# Side-chain requirements of a nanobody against a DUF4325 protein

The site considered here, on a DUF4325 domain-containing protein from Flavobacteriaceae, is largely helical and mixes tyrosines and isoleucines with glutamates. A binder must cover the nonpolar surface without stripping water from polar groups that it cannot then satisfy. All structures and effects on binding below are a model's predictions, not measurements.

Target: MIQIELNKKYGPVISDEESKLIYDELINLIDNNKTVKLNFKDIITMSTKSAKRIFGEIYFKMKPEDFYNRIIIENASSILQEIIYDSIINYSEGENK

Starting nanobody, the first lead: QVQLVESGGGLVQAGGSLRLSCAASGYSHSDLGMGWFRQAPGKEREGVAAMNLIFGTTLYADSVKGRFTISRDKGKNTVYLQMDSLKPEDTATYYCAALRRASLGPDPNHWGQGTQVTVSS

Here is the predicted structure of the unmutated complex.
Amino acid sequence: MIQIELNKKYGPVISDEESKLIYDELINLIDNNKTVKLNFKDIITMSTKSAKRIFGEIYFKMKPEDFYNRIIIENASSILQEIIYDSIINYSEGENK
Amino acid sequence: QVQLVESGGGLVQAGGSLRLSCAASGYSHSDLGMGWFRQAPGKEREGVAAMNLIFGTTLYADSVKGRFTISRDKGKNTVYLQMDSLKPEDTATYYCAALRRASLGPDPNHWGQGTQVTVSS
């Protein structure tokens, strides 16, 4: 299991440019059959665009079952959970029609 | 299309326990939650418990809080409803449902076929 401490790598606000770096790292890990723990401790926010790039894209590249078992999201605030959840839902409605 | 198969229903005495299982396969990307609903004769179908598949958070109808527990077996795509301290009022057909959002609202993406739970006094 690979653990990523987002605050240590990217600070308390994830910028749109940093979201590209996070996406690239996750894709590499997923393609190498890793399980990833993303630690959101002390992350305040990210934009909807950033959330869609990271989680919307990753969710649809994986089988749903694999995402639920291999992408572990820890310590996200309730606000971040809503941002992430909405980024996946709004992305998935376009993909499943 | 997701396929949902419920099992574990039956006849039980008041105060007893049952564990319902929902074997799920072929989740679509729009299936982000799982839930249990029930319908008693002459009543509308109502949400009982739901789980967010992304974060693992759960919610329950007030009538079952503390008695029912929704859980998921990682890797086997099976969702459970542990029902303890059963009452005659819990008698209903229980349905597993795939949800767009973890919610007790009446509009799931897909329903299972249902399994009967009967609680005798």
């Amino acid at each position: 299991m690979i653990q990523i401490e987002l605050n240590k790598k990217y600070g308390p606000v994830i910028s749109d440019e940093e979201s590209k770096l996070i996406y690239d790292e996750l894709i590499n890990l997923i393609d190498n059959n890793k399980t990833v723990k993303l630690n959101f401790k002390d992350i305040i926010t990210m934009s909807t665009k950033s959330a869609k790039r990271i989680f919307g894209e990753i969710y649809f590249k994986m089988k749903p079952e694999d995402f639920y078992n291999r992408i572990i999201i820890e310590n996200a605030s309730s606000i971040l959970q809503e941002i992430i959840y909405d980024s996946i839902i709004n992305y998935s409605e376009g993909e499943n029609k | 299309q997701v396929q949902l198969v419920e099992s574990g229903g039956g006849l039980v005495q008041a105060g007893g326990s049952l564990r319902l299982s929902c074997a799920a396969s072929g989740y679509s990307h729009s299936d982000l939650g799982m839930g249990w609903f029930r319908q008693a004769p002459g009543k509308e179908r109502e949400g009982v418990a739901a789980m967010n598949l992304i974060f693992g958070t759960t919610l329950y109808a007030d009538s079952v809080k503390g008695r029912f527990t929704i859980s998921r077996d990682k890797g086997k795509n099976t969702v459970y409803l542990q029902m303890d301290s059963l009452k005659p009022e819990d008698t209903a057909t229980y349905y597993c449902a795939a949800l767009r959002r973890a919610s007790l609202g009446p509009d799931p993406n897909h329903w299972g076929q249902g399994t009967q739970v009967t609680v005798s006094s």

Residues are numbered sequentially along each chain, not by an antibody scheme. All mutations are in the binder.

## 1. S28N and F55P

Introducing S28N and F55P is predicted to weaken binding. In CDR2, F55 rests against target I73, Q81 and I84, whereas proline only grazes the first two. CDR1 position 28 stays peripheral, so the lost ring is the likelier cause.

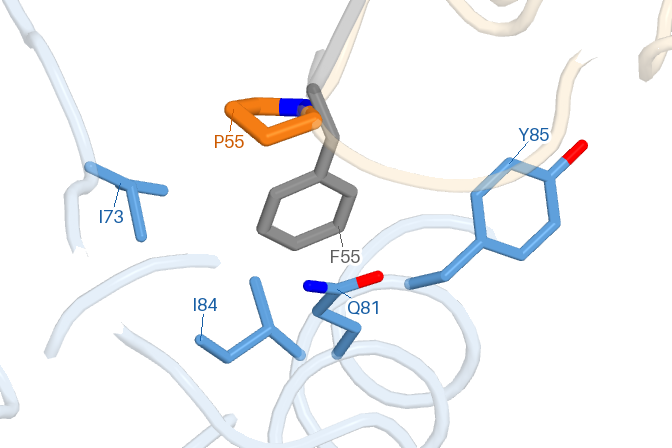
F55P beside target I73, Q81, I84 and Y85, with the old side chain gray, the new one orange and target residues blue. Each close-up shows one of several predicted models, with close polar atoms joined by dashes; the text follows the consensus of the predictions, so the two can differ.

## 2. H29Q, S30I and R101P

The binder bearing H29Q, S30I and R101P is predicted to fall far below the current lead. No reliable complex emerges. The mutations remove H29, which packs against target Y59, F60 and P64, and the CDR3 salt bridge from R101 to target D86; either loss could matter.

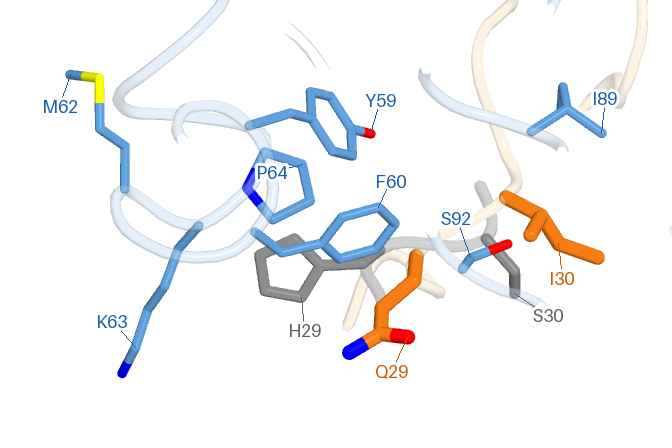
H29Q and S30I with target Y59, F60, P64 and neighbours.

## 3. Y27E and N52L

For Y27E with N52L, the computed binding is weaker. In CDR1, Y27 lies on target P64 and E65, while glutamate shifts to K63 and P64, perhaps repelled by E65. Position 52 in CDR2 keeps its contact with target Y85, but binder I54 loses its own.

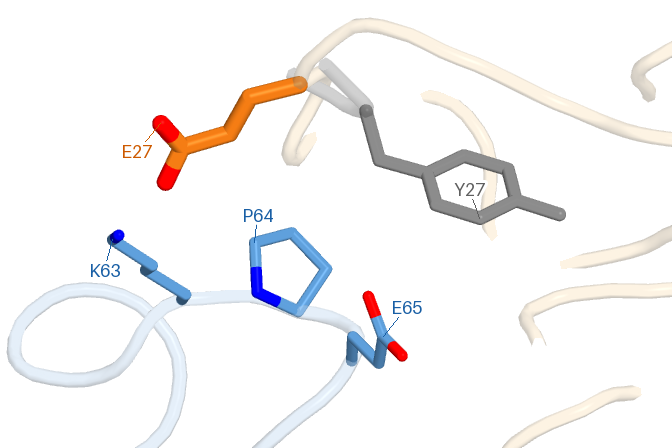
Y27E with target K63, P64 and E65.

## 4. S30I and D31Y

S30I with D31Y represents no appreciable predicted change from the current lead. Both new side chains only brush the target, and the backbone hydrogen bond from position 31 to target Y68 disappears. Tolerance of S30I here suggests that it was not the main liability in mutant 2.

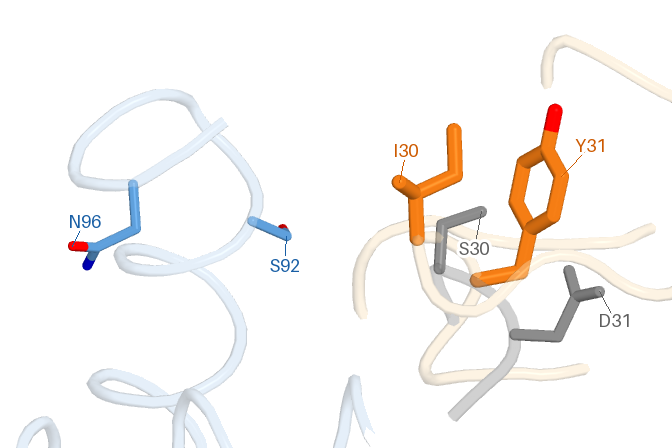
D31Y and S30I with target S92 and N96.

## 5. Y27K and T57V

The Y27K/T57V variant is expected to bind about as tightly as the current lead. Lysine gives up the ring's packing on target P64 and E65, and CDR2 position 57 remains marginal to target Q81. The ring at 27 thus seems dispensable in this lead.

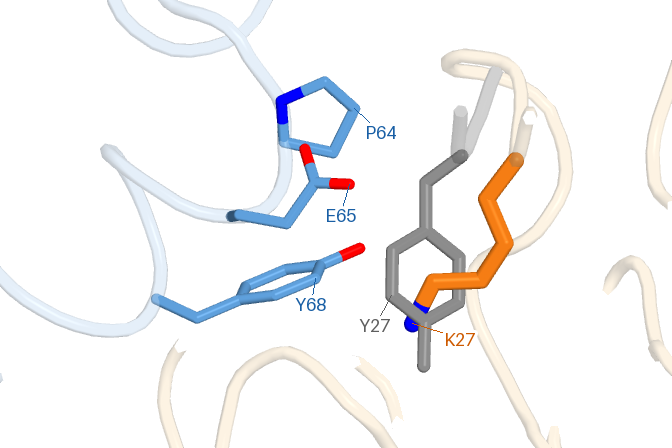
Y27K with target P64, E65 and Y68.

## 6. F55W and R101F

With F55W and R101F, modelled binding deteriorates. Tryptophan keeps the phenylalanine's contacts and adds target A76. F101, however, forfeits the salt bridge to target D86 and packing on I89, and binder A102 loses its backbone bond to target Y85. These CDR3 losses plausibly outweigh any gain.

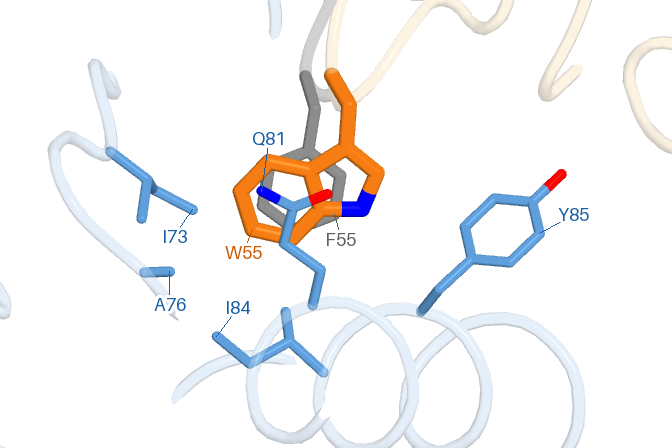
F55W with target I73, A76, Q81, I84 and Y85.

## 7. S28Y and F55A

If S28Y and F55A are introduced, binding is expected to weaken. Y28 remains peripheral, while A55 retains target Q81 but cannot reach I73 or I84. As in mutant 1, uncovering these isoleucines probably costs hydrophobic burial.

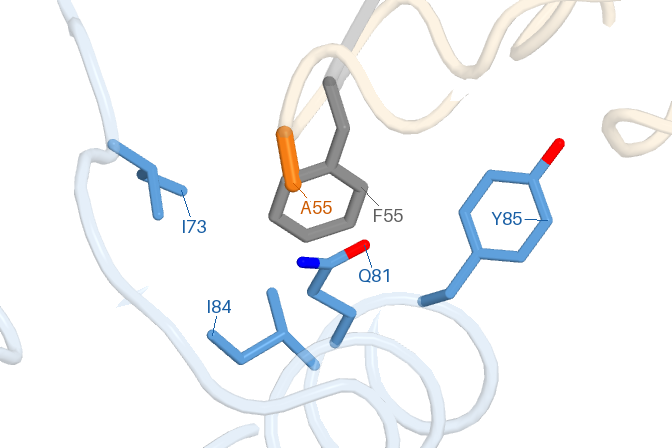
F55A with target I73, Q81, I84 and Y85.

## 8. L32D and L53D

The L32D/L53D binder greatly underperforms the current lead in the prediction. It finds no dependable binding mode. L32 in CDR1 had covered target Y59, Y85, I88 and I89, and L53 in CDR2 had covered Y68; such surfaces would poorly compensate a carboxylate for lost water.

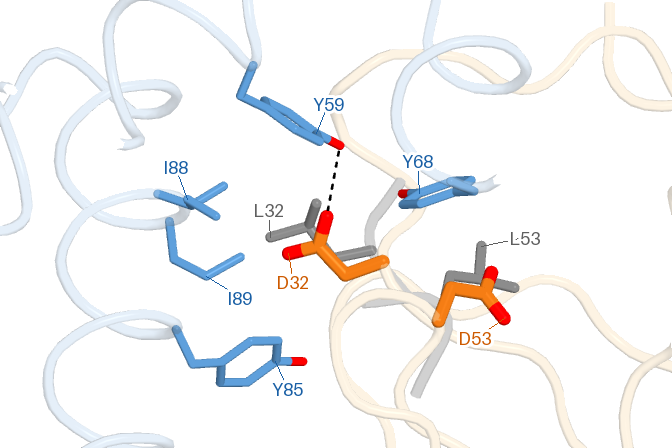
L32D and L53D with target Y59, Y68, Y85, I88 and I89.

## 9. H29Y, L32Y and R101K

The calculation for H29Y, L32Y and R101K gives tighter binding, and this mutant becomes the current lead. Y29 keeps the histidine's packing, extends to target K63 and N96, and hydrogen-bonds to the F60 backbone. Y32 preserves the leucine's contacts, and K101 pairs with target E82 instead of D86. Framework N77 gains hydrogen bonds to target E65 and N69. Larger rings may cover the site better, but individual contributions are unresolved.

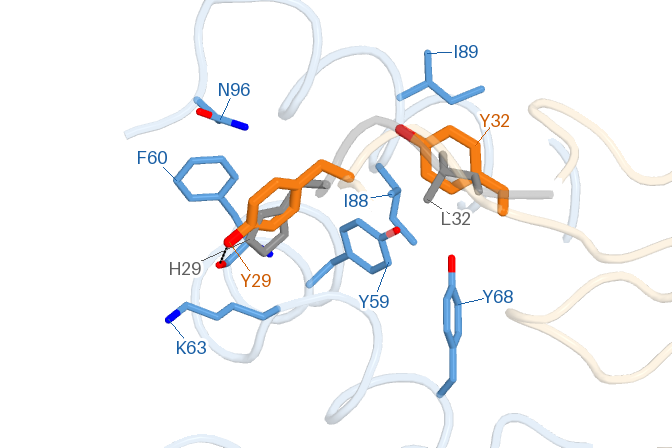
H29Y and L32Y with target Y59, F60, I88, I89 and neighbours.

## 10. S30G and N52S

S30G with N52S is a predicted improvement and is carried forward. Neither old side chain holds a steady target contact, and the new residues add almost none. Binder Y32 now packs against target E93, and the framework G75 backbone bonds to target N69. Smaller residues may let the loops settle differently.

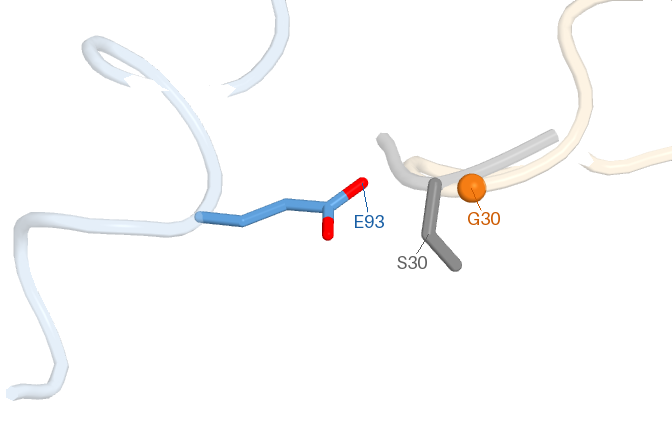
S30G with target E93.

## 11. S28T and D31V

The S28T/D31V complex is modelled as tighter than the current lead and replaces it. T28 only skims target P64, and V31 keeps the backbone bond to target Y68, so the contacts do not explain the gain. Removing a negative charge near an acidic surface is one possibility.

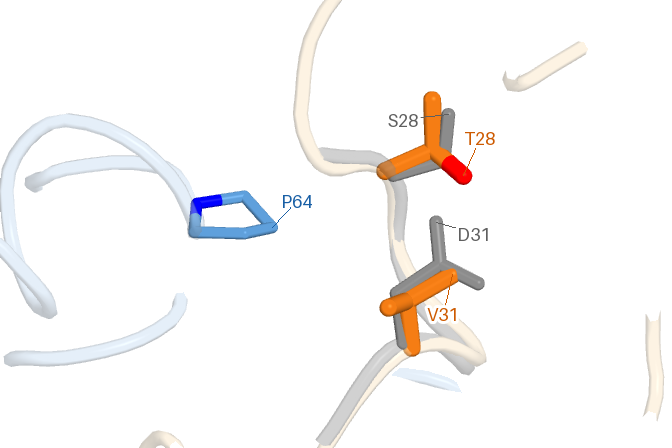
D31V and S28T with target P64.

## 12. Y29E and L53F

Under Y29E and L53F, predicted binding deteriorates sharply. Glutamate abandons the tyrosine's packing on target Y59, F60, K63 and P64, along with its hydrogen bond. The lead's bond between the G30 backbone and target E93 also goes. F53 still covers target Y68, making position 29 the stronger suspect.

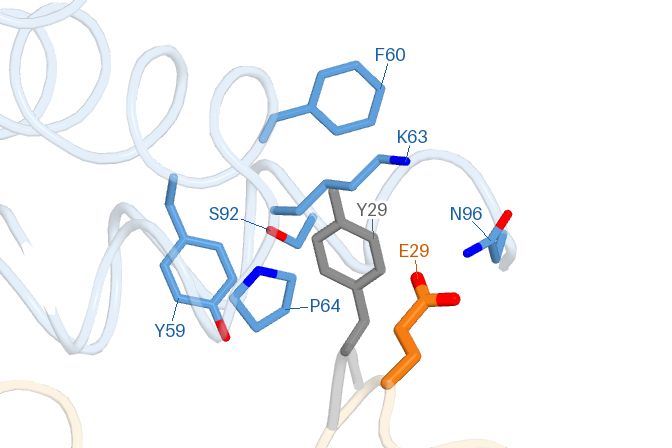
Y29E with target Y59, F60, K63, P64, S92 and N96.

## 13. Y32V and L53N

Introducing Y32V and L53N is expected to weaken binding greatly. In the current lead, Y32 both packs and hydrogen-bonds to target E93. Valine retains target Y85, I88 and I89 but loses Y59 and E93. N53 still meets target Y68, though its polar amide may suit that ring less well.

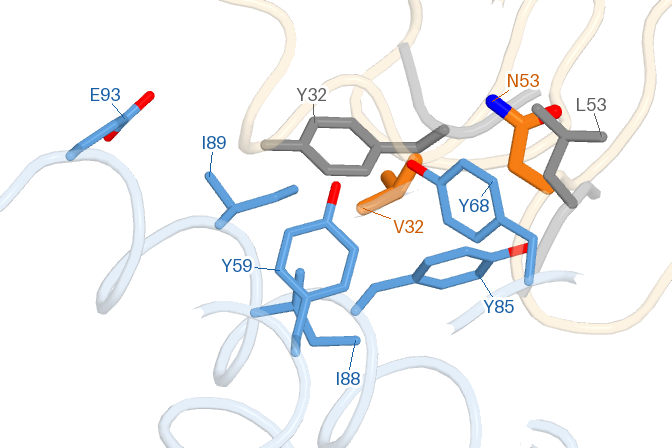
Y32V and L53N with target Y59, Y68, Y85, I88, I89 and E93.

## 14. T28L and T57H

The binder carrying T28L and T57H ranks far below the current lead in predicted binding. L28 gains packing on target P64 and E65, while H57 stays marginal. Yet binder Y27, Y29 and G30 lose their contacts with target Y68, S92 and E93, respectively, suggesting a displaced CDR1.

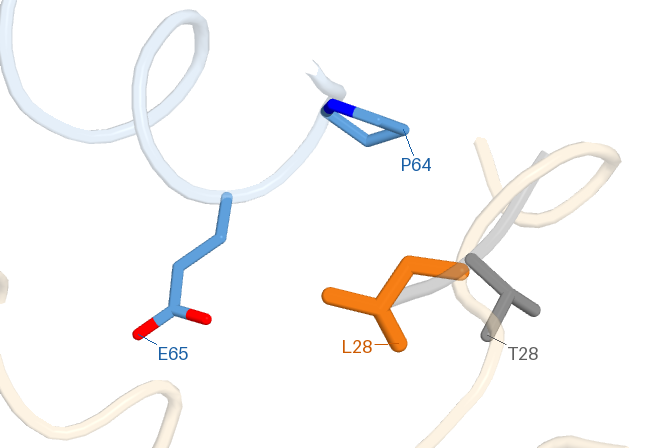
T28L with target P64 and E65.

## 15. L53S and F55N

Computed binding for L53S with F55N is far weaker. The model cannot place this mutant with confidence. Small polar groups replace the CDR2 side chains covering target Y68, I73 and I84, presumably removing much of that loop's hydrophobic grip.

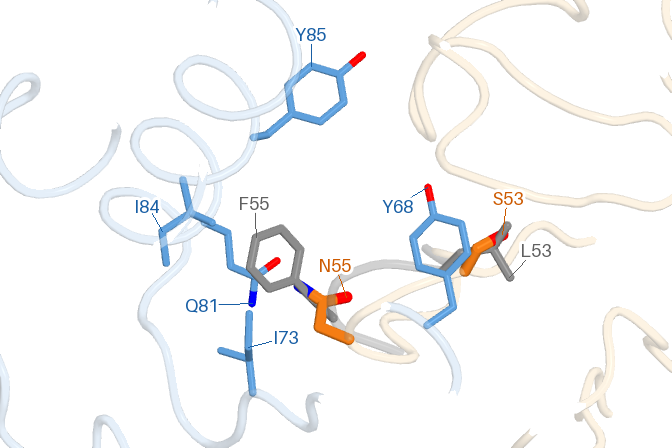
F55N and L53S laid onto the earlier design's pose, with target Y68, I73, Q81, I84 and Y85.

## 16. V31T, Y32D and R100S

V31T, Y32D and R100S together mark a large predicted regression. T31 and S100 keep their backbone bonds, but D32 packs only on target Y85. Target E93 loses its hydrogen bonds to binder positions 30 and 32 and its salt bridge to R100 in CDR3, probably compounding the lost packing.

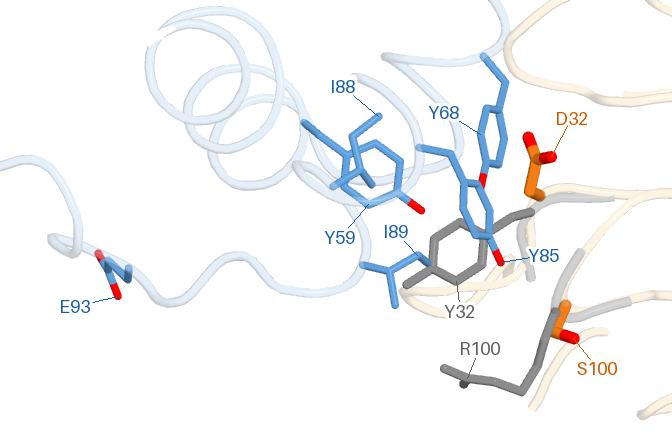
Y32D and R100S with target Y59, Y68, Y85, I88, I89 and E93.

## 17. Y27D and Y32F

The Y27D/Y32F variant is predicted to bind much less tightly than the current lead. D27 leaves target Y68. F32 preserves the hydrophobic contacts but, lacking a hydroxyl, cannot hydrogen-bond to target E93. That bond may be important, although the mutation at 27 confounds the comparison.

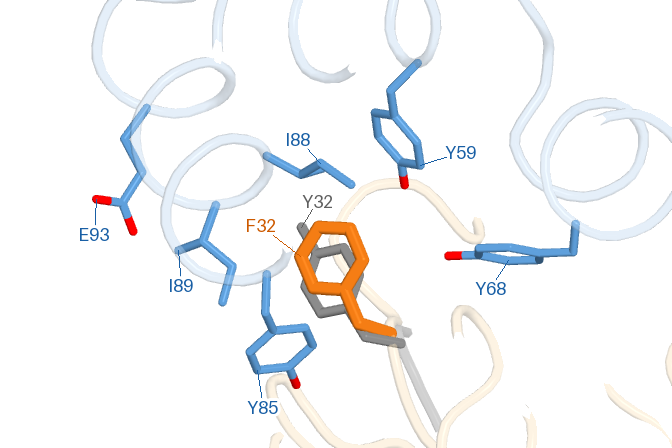
Y32F with target Y59, Y68, Y85, I88, I89 and E93.

## 18. Y32L and T57S

With Y32L and T57S, expected binding drops steeply. The restored leucine covers target Y59, Y85, I88 and I89, but both it and binder G30 lack contact with target E93. Since position 57 barely reaches the target either way, the result strengthens the case for the tyrosine hydroxyl.

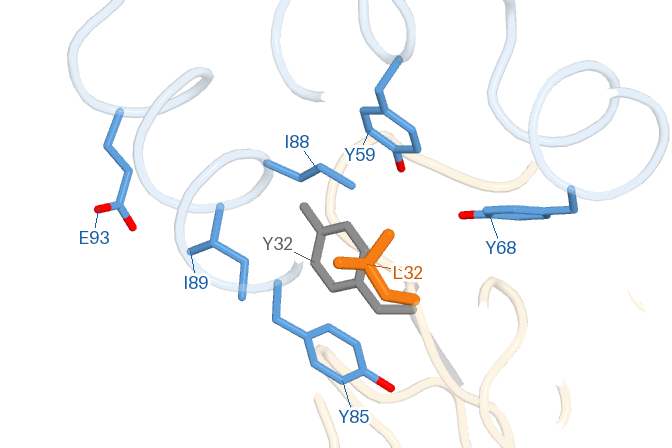
Y32L with target Y59, Y68, Y85, I88, I89 and E93.

## 19. Y29R and G30S

If Y29R and G30S are introduced, predicted binding weakens greatly. Arginine only grazes the surface that tyrosine covered, and S30 loses the backbone bond to target E93. Like glutamate earlier, this charged side chain seems a poor substitute for a ring at 29.

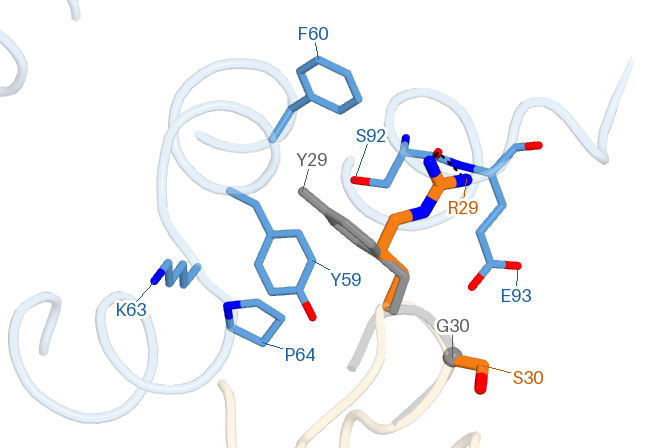
Y29R and G30S with target Y59, F60, K63, P64, S92 and E93.

## What the target asks of a binder

The best design is mutant 11, which carries S28T, H29Y, S30G, D31V, L32Y, N52S and R101K. Its interface is modelled confidently, and its predicted binding far exceeds that of the start.

Final sequence: QVQLVESGGGLVQAGGSLRLSCAASGYTYGVYGMGWFRQAPGKEREGVAAMSLIFGTTLYADSVKGRFTISRDKGKNTVYLQMDSLKPEDTATYYCAALRKASLGPDPNHWGQGTQVTVSS

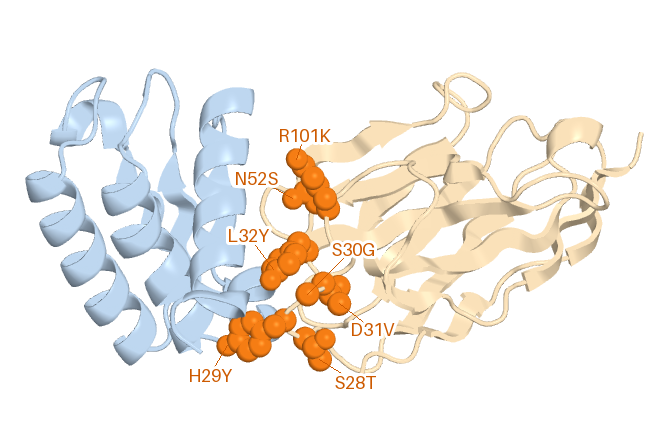
The final complex, with the target pale blue, the binder pale orange and side chains that differ from the start as orange spheres.

Because mutations came in groups, preferences at single positions remain inferences. In CDR1, the predictions favor tyrosine at 29, against target Y59, F60 and P64, and at 32, where the ring covers target Y85, I88 and I89 and the hydroxyl reaches E93. Between them, G30 and V31 bind target E93 and Y68 through their backbones.

In CDR2, they favor nonpolar side chains: L53 on target Y68, I54 on I88 and F55 on I73 and I84. In CDR3, they favor positive charges at 100 and 101, paired with target E93 and E82. Framework R72, G75 and N77 add hydrogen bonds to target Y68, N69 and E65.

The predictions disfavor charge at 29 or 32, acids at 27, small or polar residues at 53 and 55, and changes that separate CDR1 from target E93, even when they add packing elsewhere.